Biochemist: The target is a 4Fe-4S ferredoxin-type domain-containing protein from a Deltaproteobacteria bacterium, and the binder is an antibody Fv. H: marks its heavy chain, L: its light chain, and residues are numbered straight along each chain.

Target sequence: MLRKEILIFSERCCGCLLCELICSATNRNAFSPEEAFISVRPDPRGAYFTVQRKEGCKGCGRCVEACPTGALVFEEAA

Starting binder, heavy and light chains: VH: EVQLVESGGGLVRPGRSLRLSCTVSGFTFSNYSMSWVRQAPGKGLEWISFIRTKKKGGTKEYAASVKGRFTISRDDSKNIAYLQMNSLKTEDTAVYYCTREEKRKSWKYPYYIMDVWGQGTTVTVSS VL: DIQMTQSPSSLSASVGDRVTITCRTSQDILRFLAWYQQKPGKAPKLLIFDASRLETGVPSRFSGSGSGTVFTLTISSLQPEDFAAYYCQQDLYWPPTFGQGTRLEIK

Predicted complex (target, then binder):
């Protein structure tokens, strides 16, 4: 029930994985990127990354806060 | 000069209806979301309703305490926001403020702030 | 709903004093917190948004800090016009919620 929506602009992602680390630390009590509710993978068709939110993400926004490039942002929910 | 002026308050009996108006001036009303916030005598602030700009879909939100009884609306051509209050209860007794919600944006975050408030209109629901 | 708990609920202080008001939230709200001032019989007035950013026209003696679940409003040197009620408010979740208020009175 957020007033804001997490938007993903994968073309801005630098591949640093801070979002995965902070998400797993915050929501799983572990520094385990594979257990995060967000994933970053190299895009096989381009020289950039694919960023996706997984099932179970409650939209806490720590990944938005940690992201240095603006690949993850909050916007007004539609 | 930016102004919000509420009107339509009064004394009503429980179960009756009342319509509040918020007349705005000094800004382009159609560009702003609006909220109603109330304050019971001697109590704190309670947000009760929100209406988004028509450009962004005109969506409405309500506090659980008023949902199903109150209806927010807006007429952008008249620069008026409305709050229709049906099935009024004694616990609805309060000063009702309309407020402008301004979206401010950093590069990652929108902020919704209630930057301008009216002076309020008093609604008393009493048997 | 996000519970917003202010401490203290009321406070007496003298002109020139440094005052700190705390707002605690029941969930992480990042930095989406605003502070409002309300004088008796008047509408609330926005002081601070984004936890620490002063609204235009607000004196620099007001400051805000915090993130996550604990936030503070500080008045560095209290002036006679600062005696009022103060409310914190979160805007991350529906419904927006306010703290119960802190009444700041002259000693």
């Amino acid at each position: 029930m957020l007033r804001k929506e997490i938007l993903i602009f994968s073309e801005r992602c630098c591949g640093c994985l801070l979002c995965e680390l902070i998400c797993s630390a915050t929501n799983r009590n572990a520094f385990s990127p594979e257990e995060a509710f967000i994933s970053v993978r190299p895009d096989p068709r381009g020289a950039y990354f694919t960023v996706q939110r997984k099932e179970g993400c409650k939209g806490c926004g720590r990944c938005v806060e940690a992201c240095p490039t603006g690949a993850l942002v909050f916007e007004e929910a539609a | 000069e930016v102004q919000l002026v509420e009107s339509g308050g009064g004394l009503v009996r429980p179960g009756r209806s009342l319509r509040l108006s918020c007349t705005v001036s000094g800004f382009t009303f159609s560009n702003y979301s609006m909220s109603w916030v109330r304050q019971a005598p001697g109590k704190g602030l309670e947000w009760i309703s929100f209406i988004r700009t028509k450009k962004k879909g005109g969506t409405k939100e309500y506090a659980a305490s008023v949902k199903g009884r109150f209806t927010i609306s807006r007429d952008d051509s008249k620069n008026i926001a409305y709050l229709q209050m049906n099935s009024l209860k004694t616990e609805d007794t309060a000063v009702y403020y309309c407020t402008r919600e301004e979206k401010r944006k950093s590069w990652k975050y929108p902020y919704y702030i209630m930057d301008v408030w009216g002076q309020g209109t008093t609604v008393t629901v009493s048997s | 709903d996000i519970q917003m708990t202010q401490s203290p609920s009321s406070l007496s202080a003298s002109v020139g004093d440094r005052v700190t008001i705390t707002c605690r939230t029941s969930q992480d709200i990042l930095r989406f917190l605003a502070w409002y001032q309300q004088k008796p019989g008047k509408a609330p007035k926005l002081l601070i948004f984004d936890a620490s950013r002063l609204e235009t026209g607000v004196p620099s003696r007001f400051s805000g800090s915090g993130s996550g679940t604990v936030f503070t409003l500080t008045i560095s040197s209290l002036q006679p016009e600062d005696f009022a009620a103060y409310y914190c408010q979160q805007d991350l979740y529906w419904p927006p919620t306010f703290g119960q208020g802190t009444r700041l009175e002259i000693k």

Structural biologist: Everything we say about structure or outcome is a model's prediction; none of it has been measured in a laboratory.

Biochemist: The first variant has two substitutions in CDR-L1: L:leucine 30 to tyrosine and L:phenylalanine 32 to tyrosine. What do the old residues touch?

Structural biologist: L:Leu30 lies against target Gly61, Arg62 and Phe74, and L:Phe32 against target Lys4 and Phe74. With both changed, predicted affinity decreases. The model can't place either tyrosine reliably. Both substitutions add a polar hydroxyl to a largely nonpolar patch, which may be unwelcome, but the pair can't tell us which one matters more.

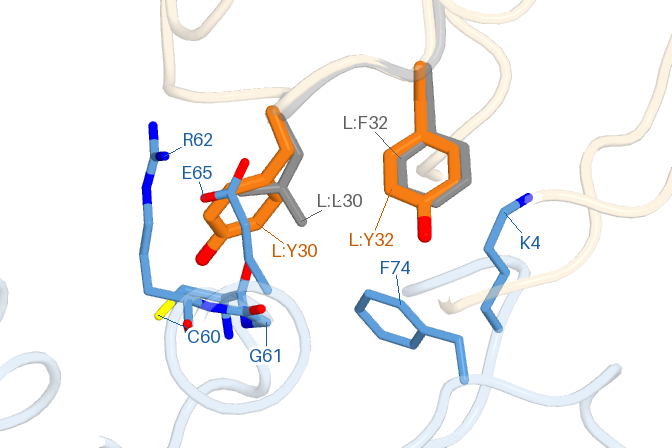
L:leucine 30 to tyrosine and L:phenylalanine 32 to tyrosine, laid onto the earlier design's pose near target Lys4, Cys60, Gly61, Arg62, Glu65 and Phe74, with old side chains gray, new ones orange and target residues blue. Here and below, any dashes link polar atoms that lie close in one sampled model; the text follows the consensus of the predictions, so the two can differ.

Biochemist: So the template is unchanged. Next is H:tyrosine 112 to glutamate, in CDR-H3. The tyrosine contacts target Arg3, Lys4 and Glu76, and hydrogen-bonds to Glu76.

Structural biologist: This one is predicted to be tolerated, with no real change in binding, and the template stays as it was. H:Glu112 forms a salt bridge with target Arg3, but the tyrosine's hydrogen bond is gone, and nearby H:Trp107 loses its contact with target Gly70. Gains and losses plausibly offset each other.

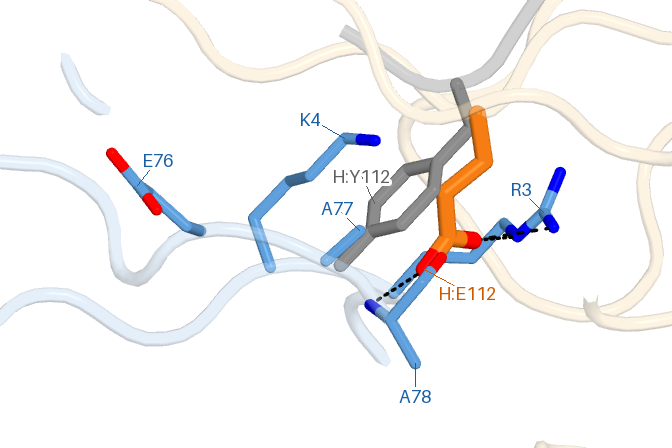
H:tyrosine 112 to glutamate, with target Arg3, Lys4, Glu76, Ala77 and Ala78.

Biochemist: Now L:phenylalanine 32 to isoleucine, on its own. The old ring sits on target Lys4 and Phe74.

Structural biologist: The variant is predicted to weaken binding, so the template holds. The isoleucine has no dependable position in the model. It is still hydrophobic but not aromatic, so losing the flat ring beside target Phe74 is a likely part of the cost.

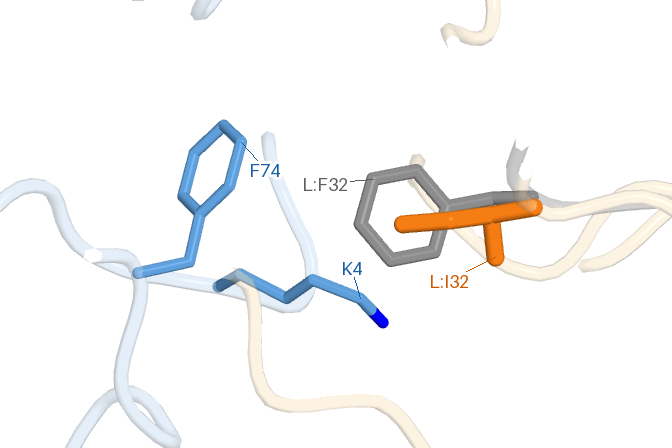
L:phenylalanine 32 to isoleucine, laid onto the earlier design's pose beside target Lys4 and Phe74.

Biochemist: Back to CDR-H3, with H:lysine 108 to methionine. What is that lysine doing?

Structural biologist: A lot. Its side chain hydrogen-bonds to the backbone of target Val64, Glu65 and Cys67 and rests against Val73, while its own backbone pairs with that of Phe74. The methionine variant comes out behind in the prediction and is not kept. Its placement is uncertain. Methionine is also long, but it lacks lysine's charged, hydrogen-bonding end, which probably explains the loss.

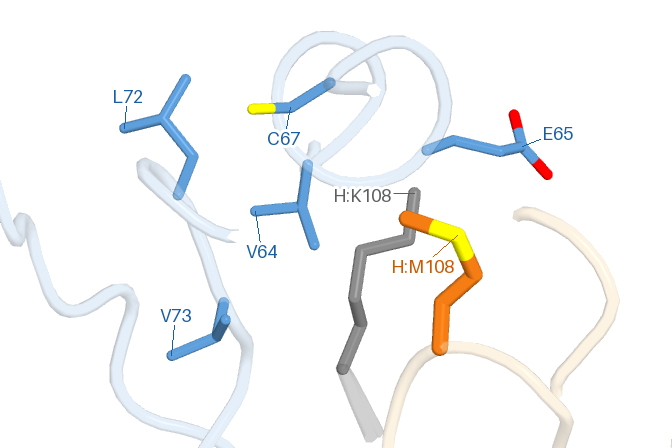
H:lysine 108 to methionine, with target Val64, Glu65, Cys67, Leu72 and Val73.

Biochemist: H:phenylalanine 50 to leucine, in CDR-H2?

Structural biologist: The phenylalanine only grazes target Arg3, and so does the leucine. Predicted affinity is essentially unchanged, and the template stays. A residue with so little contact would be expected to accept another hydrophobic side chain.

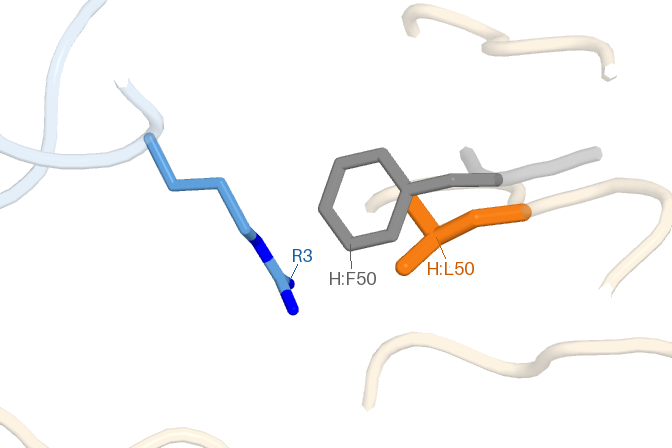
H:phenylalanine 50 to leucine, near target Arg3.

Biochemist: The next variant pairs L:phenylalanine 32 to isoleucine with L:aspartate 91 to serine. The aspartate, in CDR-L3, makes a salt bridge with target Lys4 and also a hydrogen bond to it through its own backbone.

Structural biologist: The modelled interaction gets weaker, and the template is retained. Neither new side chain settles into a trustworthy position. Serine has no charge with which to answer target Lys4, which may hurt, but the isoleucine is already unfavorable alone, so the serine's share is unknown.

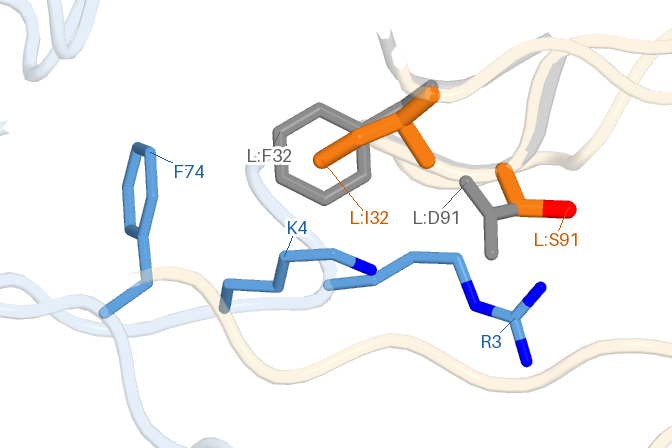
L:aspartate 91 to serine and L:phenylalanine 32 to isoleucine, laid onto the earlier design's pose near target Arg3, Lys4 and Phe74.

Biochemist: Further along CDR-L3, L:tryptophan 94 to asparagine. The tryptophan covers target Arg3, and its backbone pairs with that of target Met1.

Structural biologist: The substitution is predicted to be damaging, so it is dropped. The asparagine's position is poorly defined. It is smaller and polar, and the likely loss is the broad aromatic surface over target Arg3.

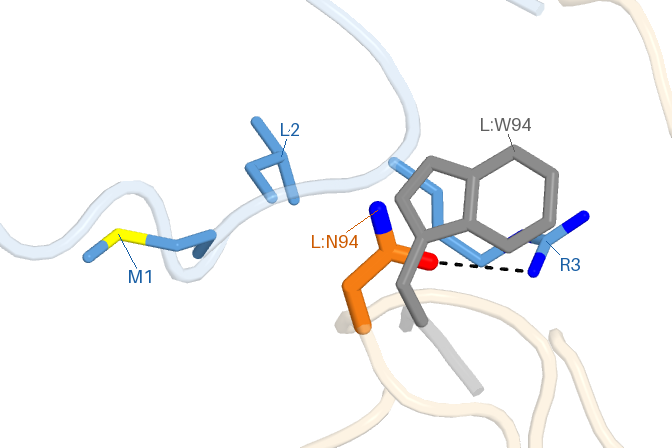
L:tryptophan 94 to asparagine, with target Met1, Leu2 and Arg3.

Biochemist: H:lysine 105 to arginine, in CDR-H3. The lysine has a salt bridge with target Glu75.

Structural biologist: This variant is predicted to strengthen binding and becomes the new template. H:Arg105 keeps the salt bridge, and its side chain adds a hydrogen bond to the backbone of target Phe74. Around it, H:Lys108 gains contact with Val64 and Gly70, and the backbone of H:Pro110 hydrogen-bonds to Lys4, though H:Trp107 loses Gly70. Arginine's larger charged group can make more hydrogen bonds than lysine's, which fits the gain.

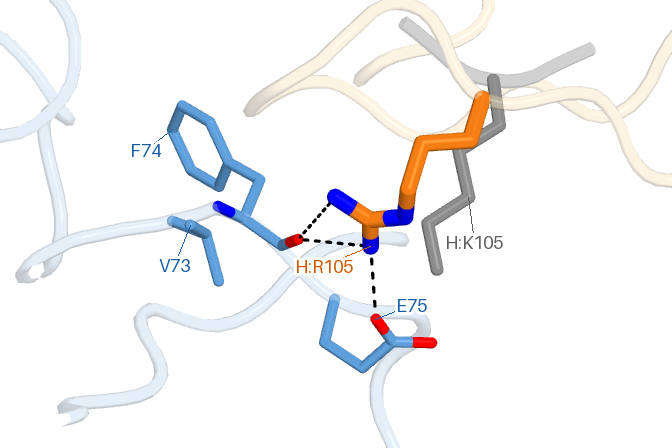
H:lysine 105 to arginine, with target Val73, Phe74 and Glu75.

Biochemist: With H:Arg105 in place, two tryptophans change together: H:tryptophan 107 to valine and L:tryptophan 94 to serine. In this template H:Trp107 leans on target Pro68, and L:Trp94 touches Met1 and Arg3 while keeping its backbone pairing with Met1.

Structural biologist: Predicted affinity falls sharply, and the template stands. Neither replacement is placed with confidence. Two large aromatic surfaces are lost at once, a plausible reason for the size of the drop, though the pair doesn't divide the blame.

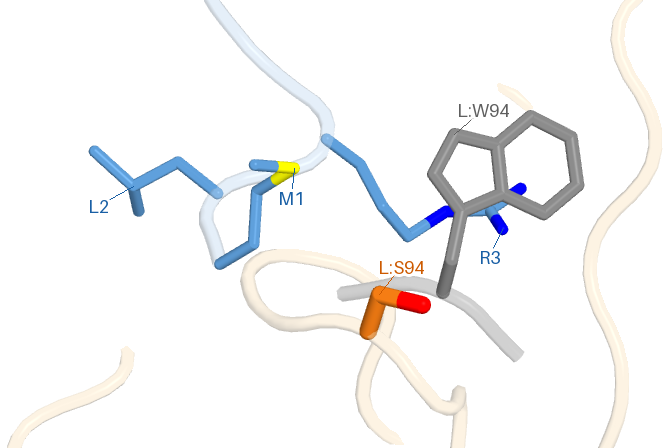
L:tryptophan 94 to serine, with target Met1, Leu2 and Arg3.

Biochemist: Another pair: H:phenylalanine 50 to glutamine and L:phenylalanine 32 to lysine. The first residue merely brushes target Arg3; the second rests on Lys4 and Phe74.

Structural biologist: The combination is predicted to be severely damaging and is not carried forward. Both new side chains are poorly placed. L:Lys32 would bring a positive charge towards target Lys4, which is also positive, so repulsion is a reasonable suspicion. The glutamine's effect isn't isolated.

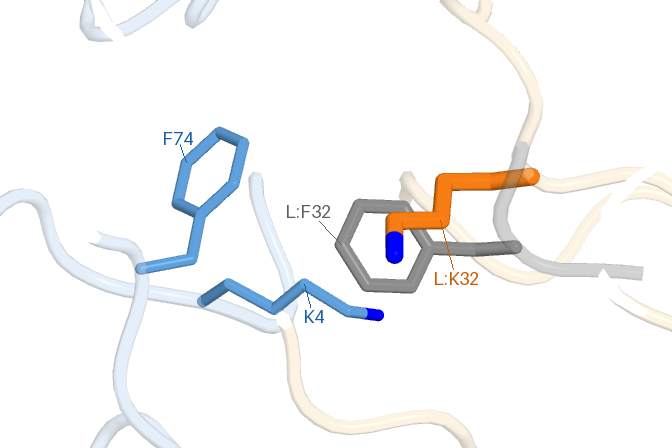
L:phenylalanine 32 to lysine, with target Lys4 and Phe74.

Biochemist: H:lysine 108 to valine, together with H:proline 110 to glutamate. The lysine has the contacts you described, now including Val64 and Gly70. The proline touches target Phe74 and Glu75, and its backbone hydrogen-bonds to Lys4.

Structural biologist: The variant comes out behind in the prediction, leaving the template as it is. H:Val108 keeps the hydrophobic contacts and the backbone pairing with Phe74, but not the side-chain hydrogen bonds to Val64, Glu65 and Cys67. H:Glu110 gains hydrogen bonds to the backbone of Phe74 and Glu76, yet sits near the like-charged Glu75 and Glu76. Lost hydrogen bonds and repulsion could both contribute; the pair can't separate them.

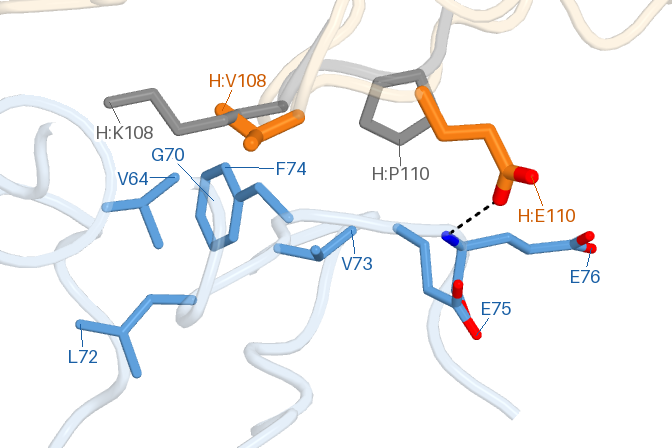
H:lysine 108 to valine and H:proline 110 to glutamate, with target Val64, Gly70, Leu72, Val73, Phe74, Glu75 and Glu76.

Biochemist: Now L:leucine 30 to tyrosine with L:phenylalanine 32 to tryptophan. The leucine touches target Gly61 and Phe74, the phenylalanine Lys4 and Phe74.

Structural biologist: The modelled interaction gets much weaker, so neither is kept. Both replacements lack a reliable pose. Tryptophan is aromatic, so a ring alone doesn't seem to be enough here; added bulk in the pair may be the difficulty.

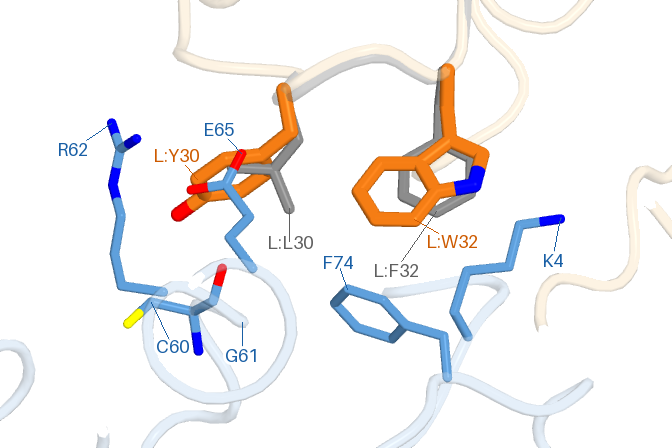
L:leucine 30 to tyrosine and L:phenylalanine 32 to tryptophan, laid onto the earlier design's pose near target Lys4, Cys60, Gly61, Arg62, Glu65 and Phe74.

Biochemist: L:proline 96 to valine, in CDR-L3, where the proline makes slight contact with target Arg3?

Structural biologist: It is predicted to be neutral, and the template doesn't change. The valine makes somewhat fuller contact with Arg3, but that brings no visible benefit. Both side chains are small and nonpolar, which fits the tolerance.

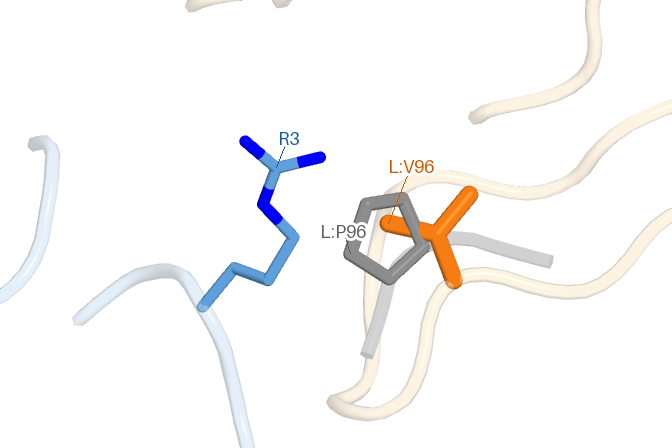
L:proline 96 to valine, near target Arg3.

Biochemist: H:arginine 52 to alanine, in CDR-H2. The arginine lies against target Glu76 and forms a salt bridge with it.

Structural biologist: Predicted affinity decreases, and the arginine stays. H:Ala52 has no lasting contact with the target. Alanine is short and uncharged, so the lost salt bridge is the likely cause.

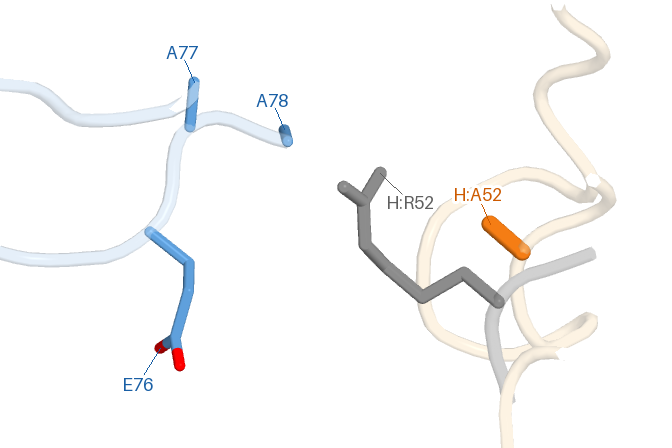
H:arginine 52 to alanine, with target Glu76, Ala77 and Ala78.

Biochemist: H:tyrosine 111 to leucine with L:aspartate 28 to serine. The tyrosine has only marginal contact with target Lys4, while the aspartate makes a salt bridge with Arg62.

Structural biologist: Together they are predicted to weaken binding greatly, and the template is kept. Neither new residue is confidently positioned. Serine can't replace the aspartate's charge opposite Arg62, a probable part of the loss, but the leucine's role remains untested on its own.

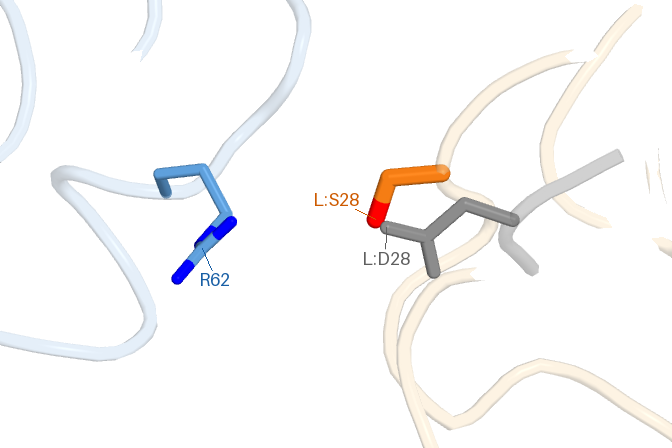
L:aspartate 28 to serine, near target Arg62.

Biochemist: H:tyrosine 112 to glutamate returns, this time on the template with H:Arg105. Here the tyrosine touches and hydrogen-bonds to target Glu76.

Structural biologist: On this background the substitution is predicted to be advantageous, and the template now carries H:Arg105 and H:Glu112. The glutamate makes a salt bridge with target Arg3, although it also lies close to the like-charged Glu76, and H:Arg52 loses some contact there. The new salt bridge may help, but it also forms on the original background, where binding barely changes. The contacts don't explain why the background matters.

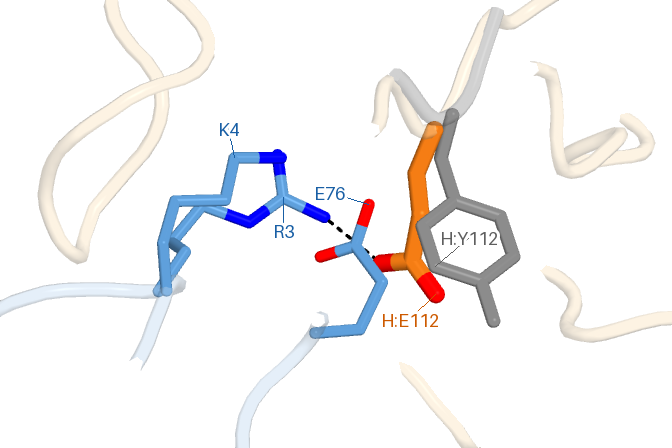
H:tyrosine 112 to glutamate on the H:Arg105 background, with target Arg3, Lys4 and Glu76.

Biochemist: H:tryptophan 107 to valine, now alone. The tryptophan covers target Pro68 and Thr69.

Structural biologist: This variant is predicted to weaken binding, so the tryptophan remains. H:Val107 has only a faint contact with target Val73. H:Lys108 loses contact with Gly70 and Val73, and L:Asp91 loses a salt bridge with Arg3, while H:Arg52 regains contact with Glu76. Valine is probably too small to replace the tryptophan's surface.

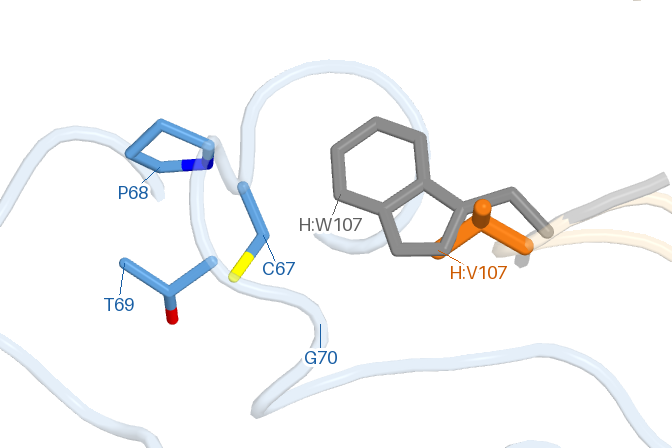
H:tryptophan 107 to valine, with target Cys67, Pro68, Thr69 and Gly70.

Biochemist: H:proline 110 to leucine and L:tyrosine 93 to phenylalanine. The proline touches target Phe74, Glu75 and Glu76, with its backbone hydrogen-bonded to Lys4; the light-chain tyrosine sits on Leu2.

Structural biologist: The pair comes out ahead in the prediction, and both substitutions join the template. The two new residues keep the contacts of the old ones. Elsewhere, H:Arg52 reaches Ala77 and H:Lys56 reaches Glu76, but H:Glu112 and L:Asp91 each lose a salt bridge with Arg3. These mixed shifts don't clearly explain the gain, and neither substitution can claim it alone.

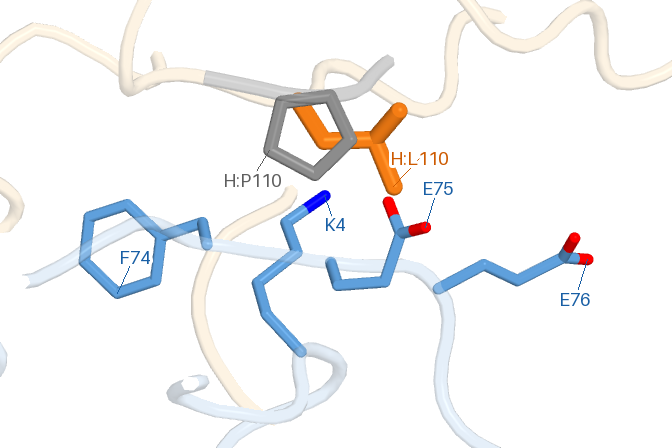
H:proline 110 to leucine, with target Lys4, Phe74, Glu75 and Glu76.

Biochemist: Which design is best overall, then?

Structural biologist: This last one, carrying H:Arg105, H:Glu112, H:Leu110 and L:Phe93. It is predicted to bind far more strongly than the starting design, though its modelled interface is only moderately certain.

Final binder, heavy and light chains: VH: EVQLVESGGGLVRPGRSLRLSCTVSGFTFSNYSMSWVRQAPGKGLEWISFIRTKKKGGTKEYAASVKGRFTISRDDSKNIAYLQMNSLKTEDTAVYYCTREEKRRSWKYLYEIMDVWGQGTTVTVSS VL: DIQMTQSPSSLSASVGDRVTITCRTSQDILRFLAWYQQKPGKAPKLLIFDASRLETGVPSRFSGSGSGTVFTLTISSLQPEDFAAYYCQQDLFWPPTFGQGTRLEIK

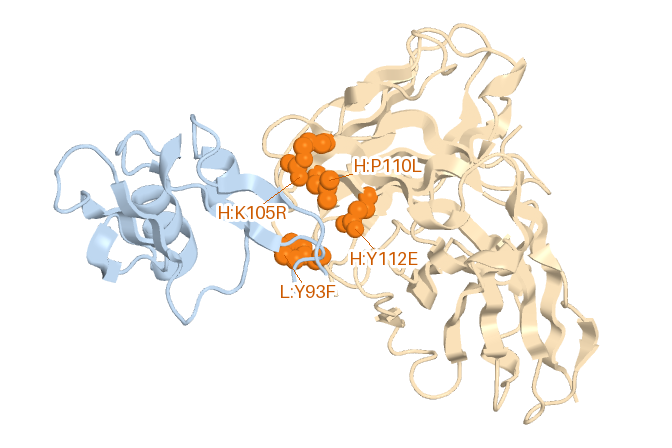
The whole final complex, with the target pale blue, the binder pale orange and the side chains that differ from the start shown as orange spheres.

Biochemist: What does this target want from a binder?

Structural biologist: The predictions favor matching its charges. Target Glu75 and Glu76 call for positive side chains: arginine at H:105 beats lysine, and H:Arg52 is worth keeping. Target Arg62 and Lys4 sit opposite L:Asp28 and L:Asp91. Serine at either appears only in losing pairs, so keeping those acids is sensible but not proven.

Biochemist: And the rest of the interface?

Structural biologist: H:108 needs lysine, whose side chain reaches the target's backbone; methionine fails alone, and valine fails in a pair. H:107 favors tryptophan over valine, and L:94 favors tryptophan over asparagine. L:32 favors phenylalanine: isoleucine loses alone, and tyrosine, tryptophan and lysine all lose in pairs. L:Leu30 is best left alone, since tyrosine there appears only in losing pairs.

Biochemist: Where is there freedom, and what should be avoided?

Structural biologist: H:50 accepts leucine and L:96 accepts valine, with no gain from either. Glutamate at H:112 ranges from neutral to helpful depending on the background. Leucine at H:110 and phenylalanine at L:93 are favored together, not proven separately. The predictions advise against shrinking the tryptophans, removing charges that face an opposite charge, or putting a lysine beside target Lys4. An acid at H:110, near Glu75 and Glu76, also looks risky, though it has been tried only alongside the loss of H:Lys108.